The starting design was a 73-residue minibinder that laid a four-stranded sheet against the strands and adjoining loops of its target, the protein-export protein SecB from Betaproteobacteria.

Target sequence: MTEQSSAPSAANTESQDPSFRIQRIYLKDLSLEQPNAPEIFLVVAEPQVQIEVDVGVKPISGELFEVTLSSTITARVEGKVLFLVEANQAGIFEFKNIPAEQIDPMLGITCPTILYPYLRSNMADVISRAGFQPIHLNEINFHGMYEHRLMQAQQAAGDSAGDSSDESKIILPN

Starting binder sequence: QSYGVSPEVERKLFDEVYRQMPQYEGDPDVELIARKKPDGSYRVHMFIDNPNMDPYRFDFDKQANLLSYRQMN

Folding the sequences together gives this model.
């Protein structure tokens, strides 16, 4: 039985090995609004909480991408806004020698998964600092979110033969 | 309510929100909350006092022109 172990080699200045690196993690935007303070504090009721999360991707260069994980948390008491918190958690991710078909799911799943604990902590902290009980964001299925976006992109591409990518930015309610 | 938004810009933002959704203009159960984002663009949240209605989010450019909106979950 022959077993070969490849010893790690010293890195060269122009390595061709695939690599993935986190270059920076930063809080790009954080806001807290309490539009009905102080009168809202006279209302004794359980807040109704609503949470939304979105993923964004922006190419910076051929190997670098900014991924953003954005969240909005809204609390209402008897229909009035108690607080509105928004955060945009960002990271710069470097992909070297990785095929493009592998980069896309990493941007849509891996990168948001890395960012999520930072976003969760920042949201809980700002809500606590605002004078409310902290709200801890639940687990998010980023894999499911990615697959949903991929299916939508396939439908949009089927409707357009051109090289158009973001054809419409306005979504009207129906 | 507006955060970092001048009264003149607020009027332009809210006028456009109601142009998109005229059924809510003057409705006392509707609350609009505007803010200026760090990049100089604007966002408006529209809350409707109806448990079956999720709020709306409107995104505007730096000149306060509507870019898009959607209903939140």

The binder's I33, H45 and F47 covered a largely nonpolar patch formed by the target's P35, T74, V81 and L84. Beside it, the binder's R35, R43, R57 and R70 made salt bridges with an acidic stretch comprising the target's D29, E86, D54 and E52. No binder was made or tested, so every structure and outcome here is computed. Each step altered the best design so far, called the incumbent.

The first step changed the binder's P to L at position 38 and D to E at position 54. Both lay in loops, where P38 rested on the target's D29 and D54 hydrogen-bonded to the target's Q50. The pair was predicted to impair binding and was dropped. The model could not place this variant reliably, leaving its contacts unknown. Losing proline's rigidity or lengthening the acidic side chain may have unsettled a loop, but the effects could not be separated.

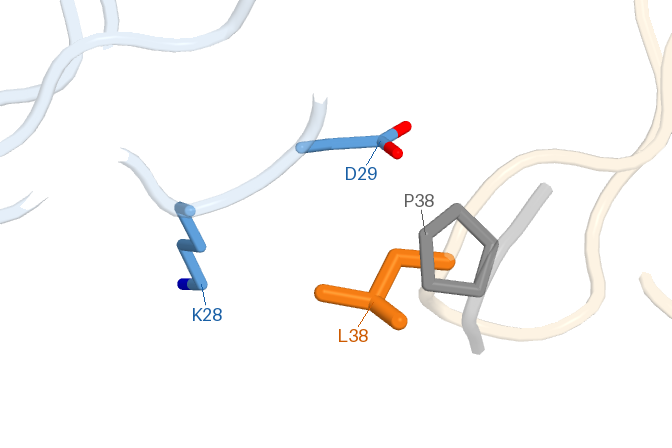
P to L at position 38 is shown near the target's K28 and D29, with the old side chain gray, the new one orange and target residues blue. Dashes in these pictures mark polar contacts in a single prediction; the text follows the consensus of the predictions, so the two can differ.

The next step changed N to F at position 73, the binder's C-terminus, which had a backbone hydrogen bond to the target's E52. In a word, the prediction was worse, and by a wide margin, so N73 stayed. No trustworthy bound arrangement emerged. Phenylalanine has the same backbone groups, which suggests that the trouble was a bulky ring in polar surroundings.

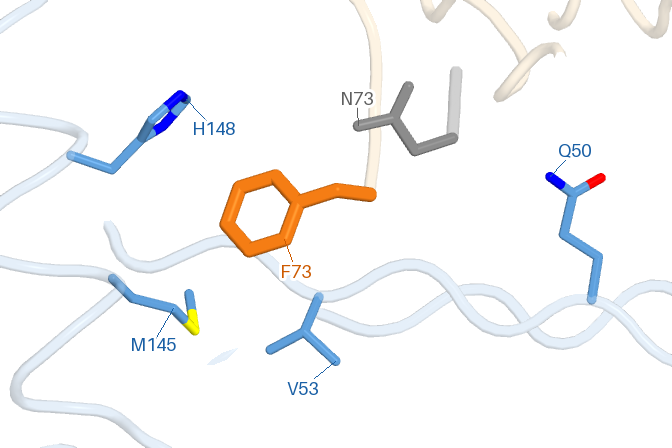
N to F at position 73 is shown with the target's Q50, V53, M145 and H148.

Then came P to I at position 55 and M to L at position 72. The binder's P55, in its third strand, lay against the target's Q50, and its M72 against the target's E52 and T72. The binder bearing both was predicted to hold the target far better than the incumbent, and took its place.

I55 touched the target's T74 as well as Q50, while L72 kept methionine's partners. The binder's M53 now packed against the target's Q48 and R76 and made a backbone hydrogen bond to Q50. The binder's D54 lost its bond to Q50, and its R70 lost the bridge to E52. Isoleucine suits a strand better than proline and may have let this segment settle against the target, although neither replacement was tested alone.

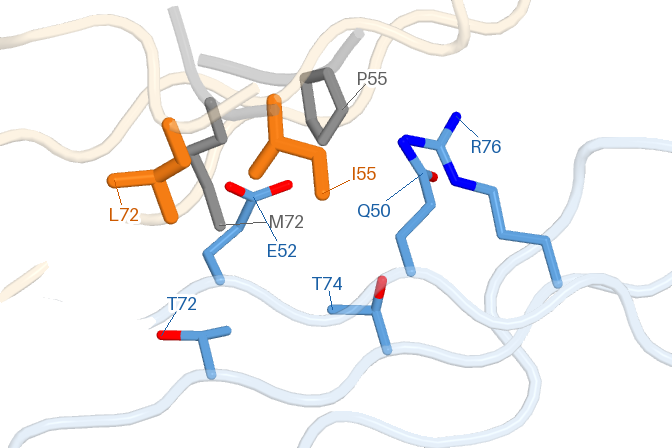
P to I at position 55 and M to L at position 72 are shown with the target's Q50, E52, T72, T74 and R76.

The following step changed R to K at position 43 and F to E at position 47, both in the binder's second strand. R43 paired with the target's E86, and F47 covered the target's T74, R76, V81 and L84. With these replacements, predicted affinity fell steeply, and the incumbent stood. The variant's position on the target was too uncertain to yield contacts. Glutamate was the likelier cause, since burying a charge against valine and leucine is costly, even with an arginine nearby.

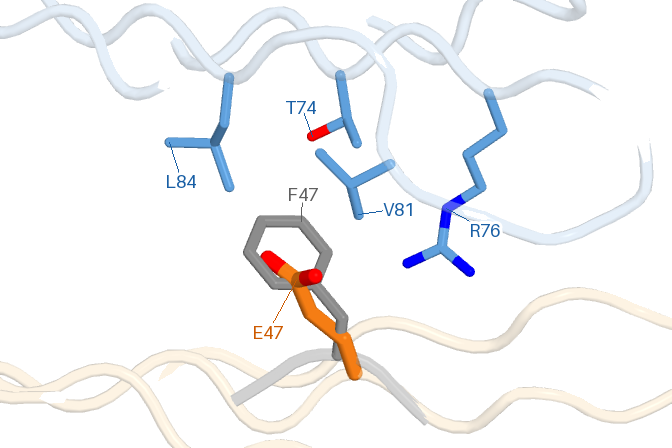
F to E at position 47 is shown with the target's T74, R76, V81 and L84.

The same ring was next replaced on its own, F to L at position 47. With leucine, the binder's engagement with the target was predicted to be enhanced, and this variant became the incumbent. L47 touched the same target residues, T74, R76, V81 and L84, so the contacts did not explain the gain. A smaller side chain that was still nonpolar may simply have fitted more comfortably.

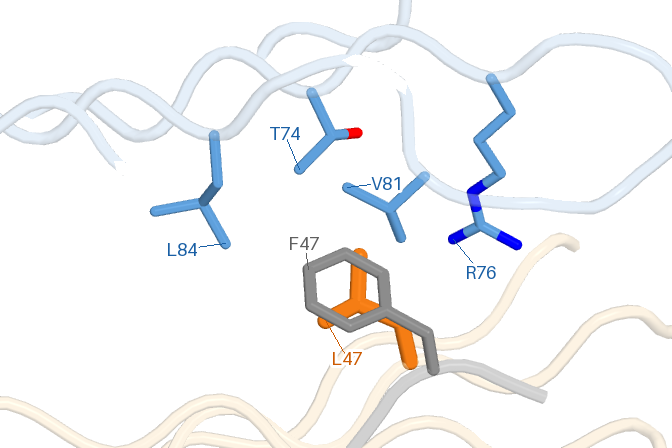
F to L at position 47 is shown with the target's T74, R76, V81 and L84.

Another step combined R to K at position 43 with R to K at position 70. The binder's R43 lay against the target's E86 and bridged to it, while R70, in the fourth strand, bridged to the target's D54. In the prediction, this variant looked like a better binder than the incumbent, and both lysines were carried forward.

Both salt bridges survived, and K43 added a hydrogen bond to the target's S31. The binder's R35 switched its bridge from the target's D29 to E33 and bonded to the backbone of the target's L32. Meanwhile, the binder's L47 lost touch with L84, and its I55 with Q50. Lysine retained the charge in a slimmer form, perhaps letting its neighbors rearrange, though the credit belonged to the pair. The result also strengthened the suspicion that E47 had caused the earlier loss.

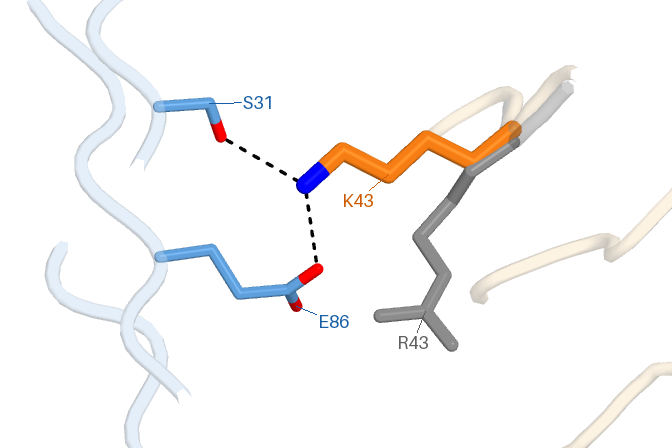
R to K at position 43 is shown with the target's S31 and E86.

Next were M to I at position 46 and Y to A at position 69, strand residues of the binder with no lasting target contact. The pair left predicted binding about where it was and was not kept. Neither new side chain engaged the target, which probably explained the indifference.

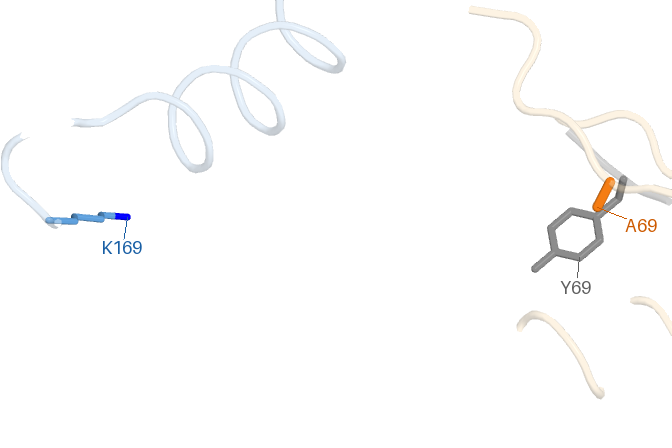
Y to A at position 69 is shown near the target's K169.

The step after that changed S to D at position 68 and L to F at position 72. In the incumbent, S68 had no steady partner, while L72 sat against the target's E52 and T72. The computed verdict was much worse, and both were discarded.

F72 kept leucine's partners, and D68 found none. Elsewhere, the binder's L47 took over contact with the target's L84 from I33, its I55 touched T74, and its D54 made a backbone hydrogen bond to R76. These shifts did not account for so large a loss. The ring may have been too bulky, or the added negative charge unwelcome near an acidic surface.

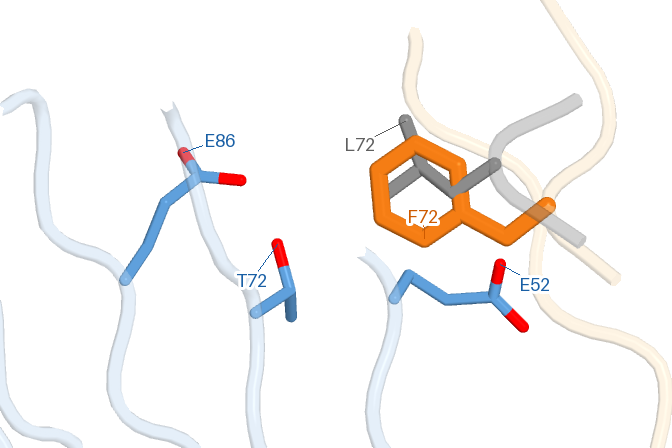
L to F at position 72 is shown with the target's E52, T72 and E86.

A single replacement followed, D to N at position 15, a helix residue of the binder that did not engage the target. The binder bearing it was expected to stick about as well as the incumbent, which was retained. N15 also made no contact, so the lost charge was presumably too remote to matter.

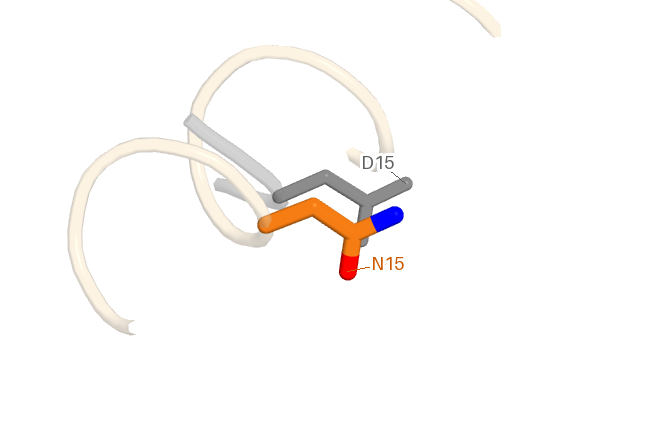
D to N at position 15 is shown, with no target residue close enough to draw.

The next pairing was I to Q at position 48 and N to Y at position 73. The binder's I48 made a backbone hydrogen bond to the target's R76, and its N73 rested on the target's E52. Predicted affinity dropped sharply, and neither replacement was adopted.

Q48 of the binder only grazed R76, and Y73 lay against the target's Q50 instead of E52, while the binder's Q1 gained contact with the target's P35. Isoleucine may have helped hold its strand in position for the backbone bond. The loss could not be assigned to either replacement, but it echoed the earlier result with a ring at position 73.

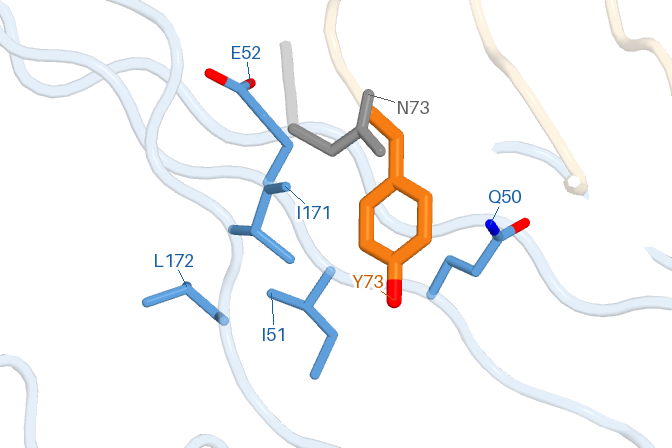
N to Y at position 73 is shown with the target's Q50, I51, E52, I171 and L172.

A further step changed K to A at position 62, in a binder loop, and Y to A at position 69. Neither original residue held on to the target. Engagement was predicted to be preserved, and the incumbent remained. The alanines made no steady contacts either, suggesting that the trimmed side chains had contributed little.

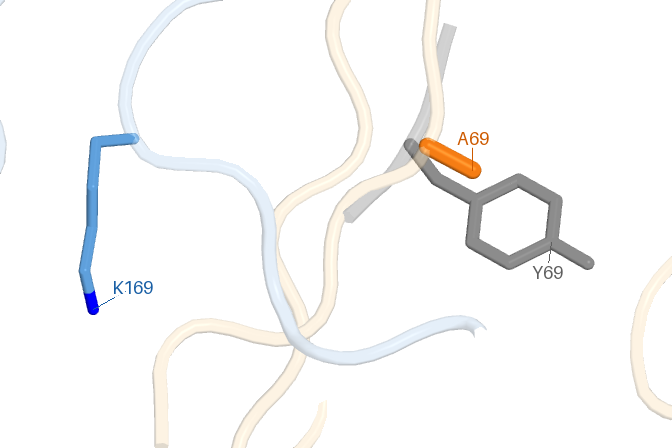
Y to A at position 69 is shown beside the target's K169.

Then S to T at position 68 was joined with Y to A at position 69, neighbors in the binder's fourth strand that lacked regular target partners. The modelled variant looked like neither a better nor a worse binder and was set aside. T68 stayed clear, and A69 merely brushed the target's I170 and I171, probably too lightly to matter.

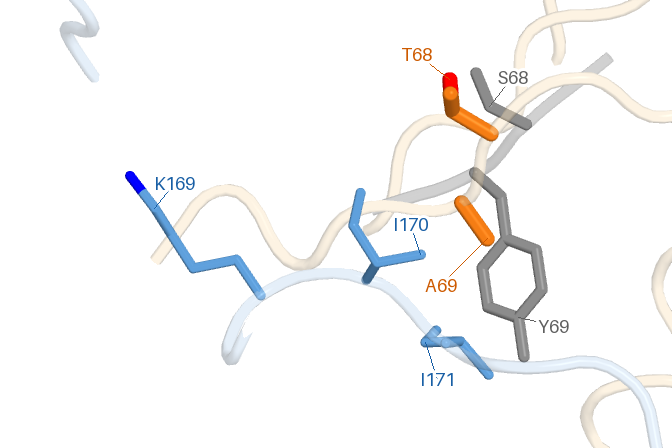
S to T at position 68 and Y to A at position 69 are shown with the target's K169, I170 and I171.

The following replacement was N to D at position 50, a binder loop residue without a stable target contact. It did not appreciably move predicted binding, so N50 stayed. D50 found no partner, and its charge was apparently tolerated there.

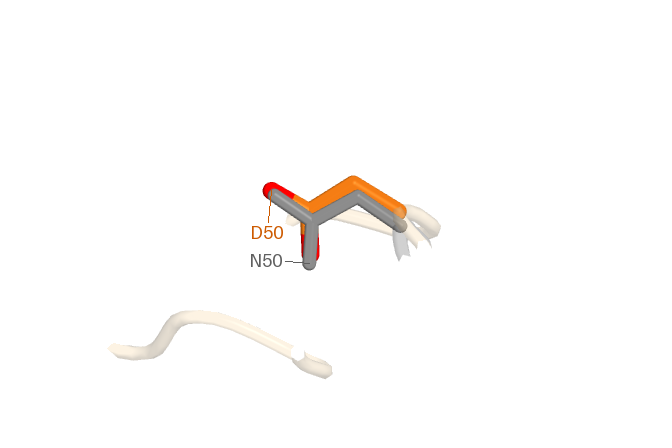
N to D at position 50 is shown, with no target residue within drawing range.

Y to A at position 69 was then made alone, again removing a binder ring with no consistent hold on the target. In a word, the prediction was neutral, and the incumbent was unchanged. A69 formed no steady contact, supporting the inference that this tyrosine added little to recognition.

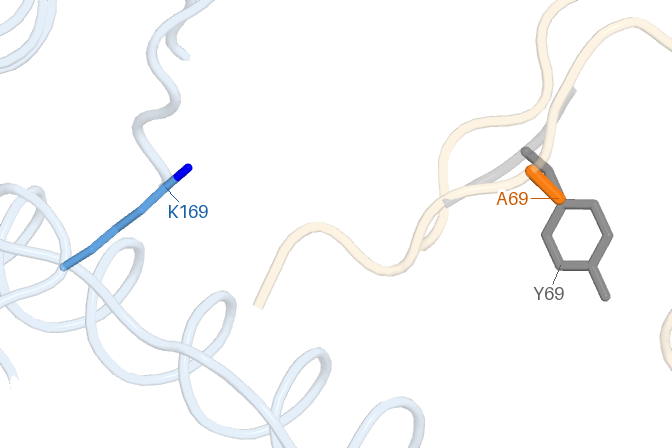
Y to A at position 69 is shown with the target's K169 nearby.

Another step changed S to G at position 41, in the binder's second strand, where serine had no persistent partner. This binder was predicted to hold about as well as the incumbent and was not taken forward. G41 made no contact, and although the binder's P38 regained its touch on the target's D29, that seemed to count for little.

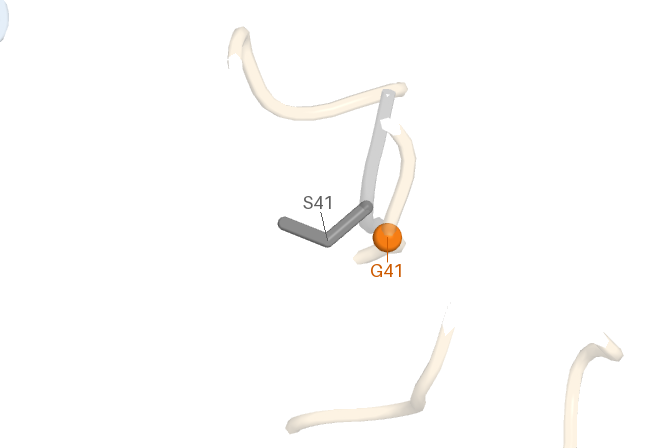
S to G at position 41 is shown, with no target residue near enough to appear.

The best design overall carried five replacements: R to K at positions 43 and 70, F to L at position 47, P to I at position 55, and M to L at position 72. It was predicted to bind far better than the starting design, with a confidently modelled interface.

Final binder sequence: QSYGVSPEVERKLFDEVYRQMPQYEGDPDVELIARKKPDGSYKVHMLIDNPNMDIYRFDFDKQANLLSYKQLN

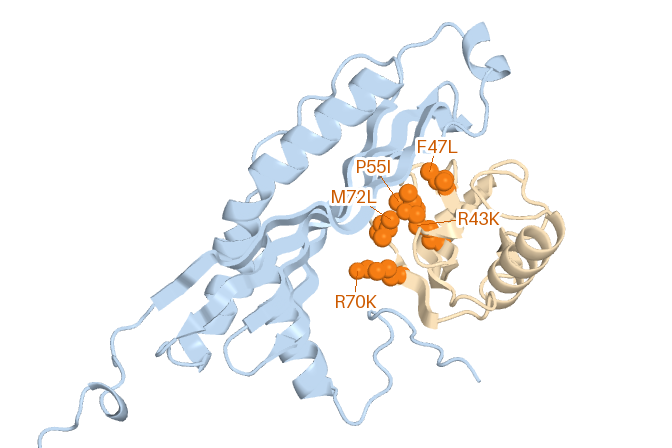
The final complex is shown with the target pale blue, the binder pale orange and the side chains that differ from the start as orange spheres.

On this target, the predictions favored nonpolar packing bordered by positive charge. The binder's I33 covered the target's P35, V81 and L84, and position 47 did best with leucine against T74, R76 and V81. The binder's I48 and M53 made backbone hydrogen bonds to R76 and Q50, while its Y3 and E31 bonded to the target's loop at Q34 and N36. Isoleucine at position 55 and leucine at position 72 were favored together, although only L72 kept steady contacts, with E52 and T72.

The acidic stretch suited basic side chains, with the binder's R35 facing the target's E33, K43 and R57 facing E86, and K70 facing D54. The predictions argued against an aromatic ring at position 73. With less certainty, because these came in pairs, they also disfavored E47, Q48, D68 with F72, and L38 with E54 in the binder. The replacements tried at binder positions 15, 41, 46, 50, 62 and 69, outside the steady interface, made little difference to predicted binding.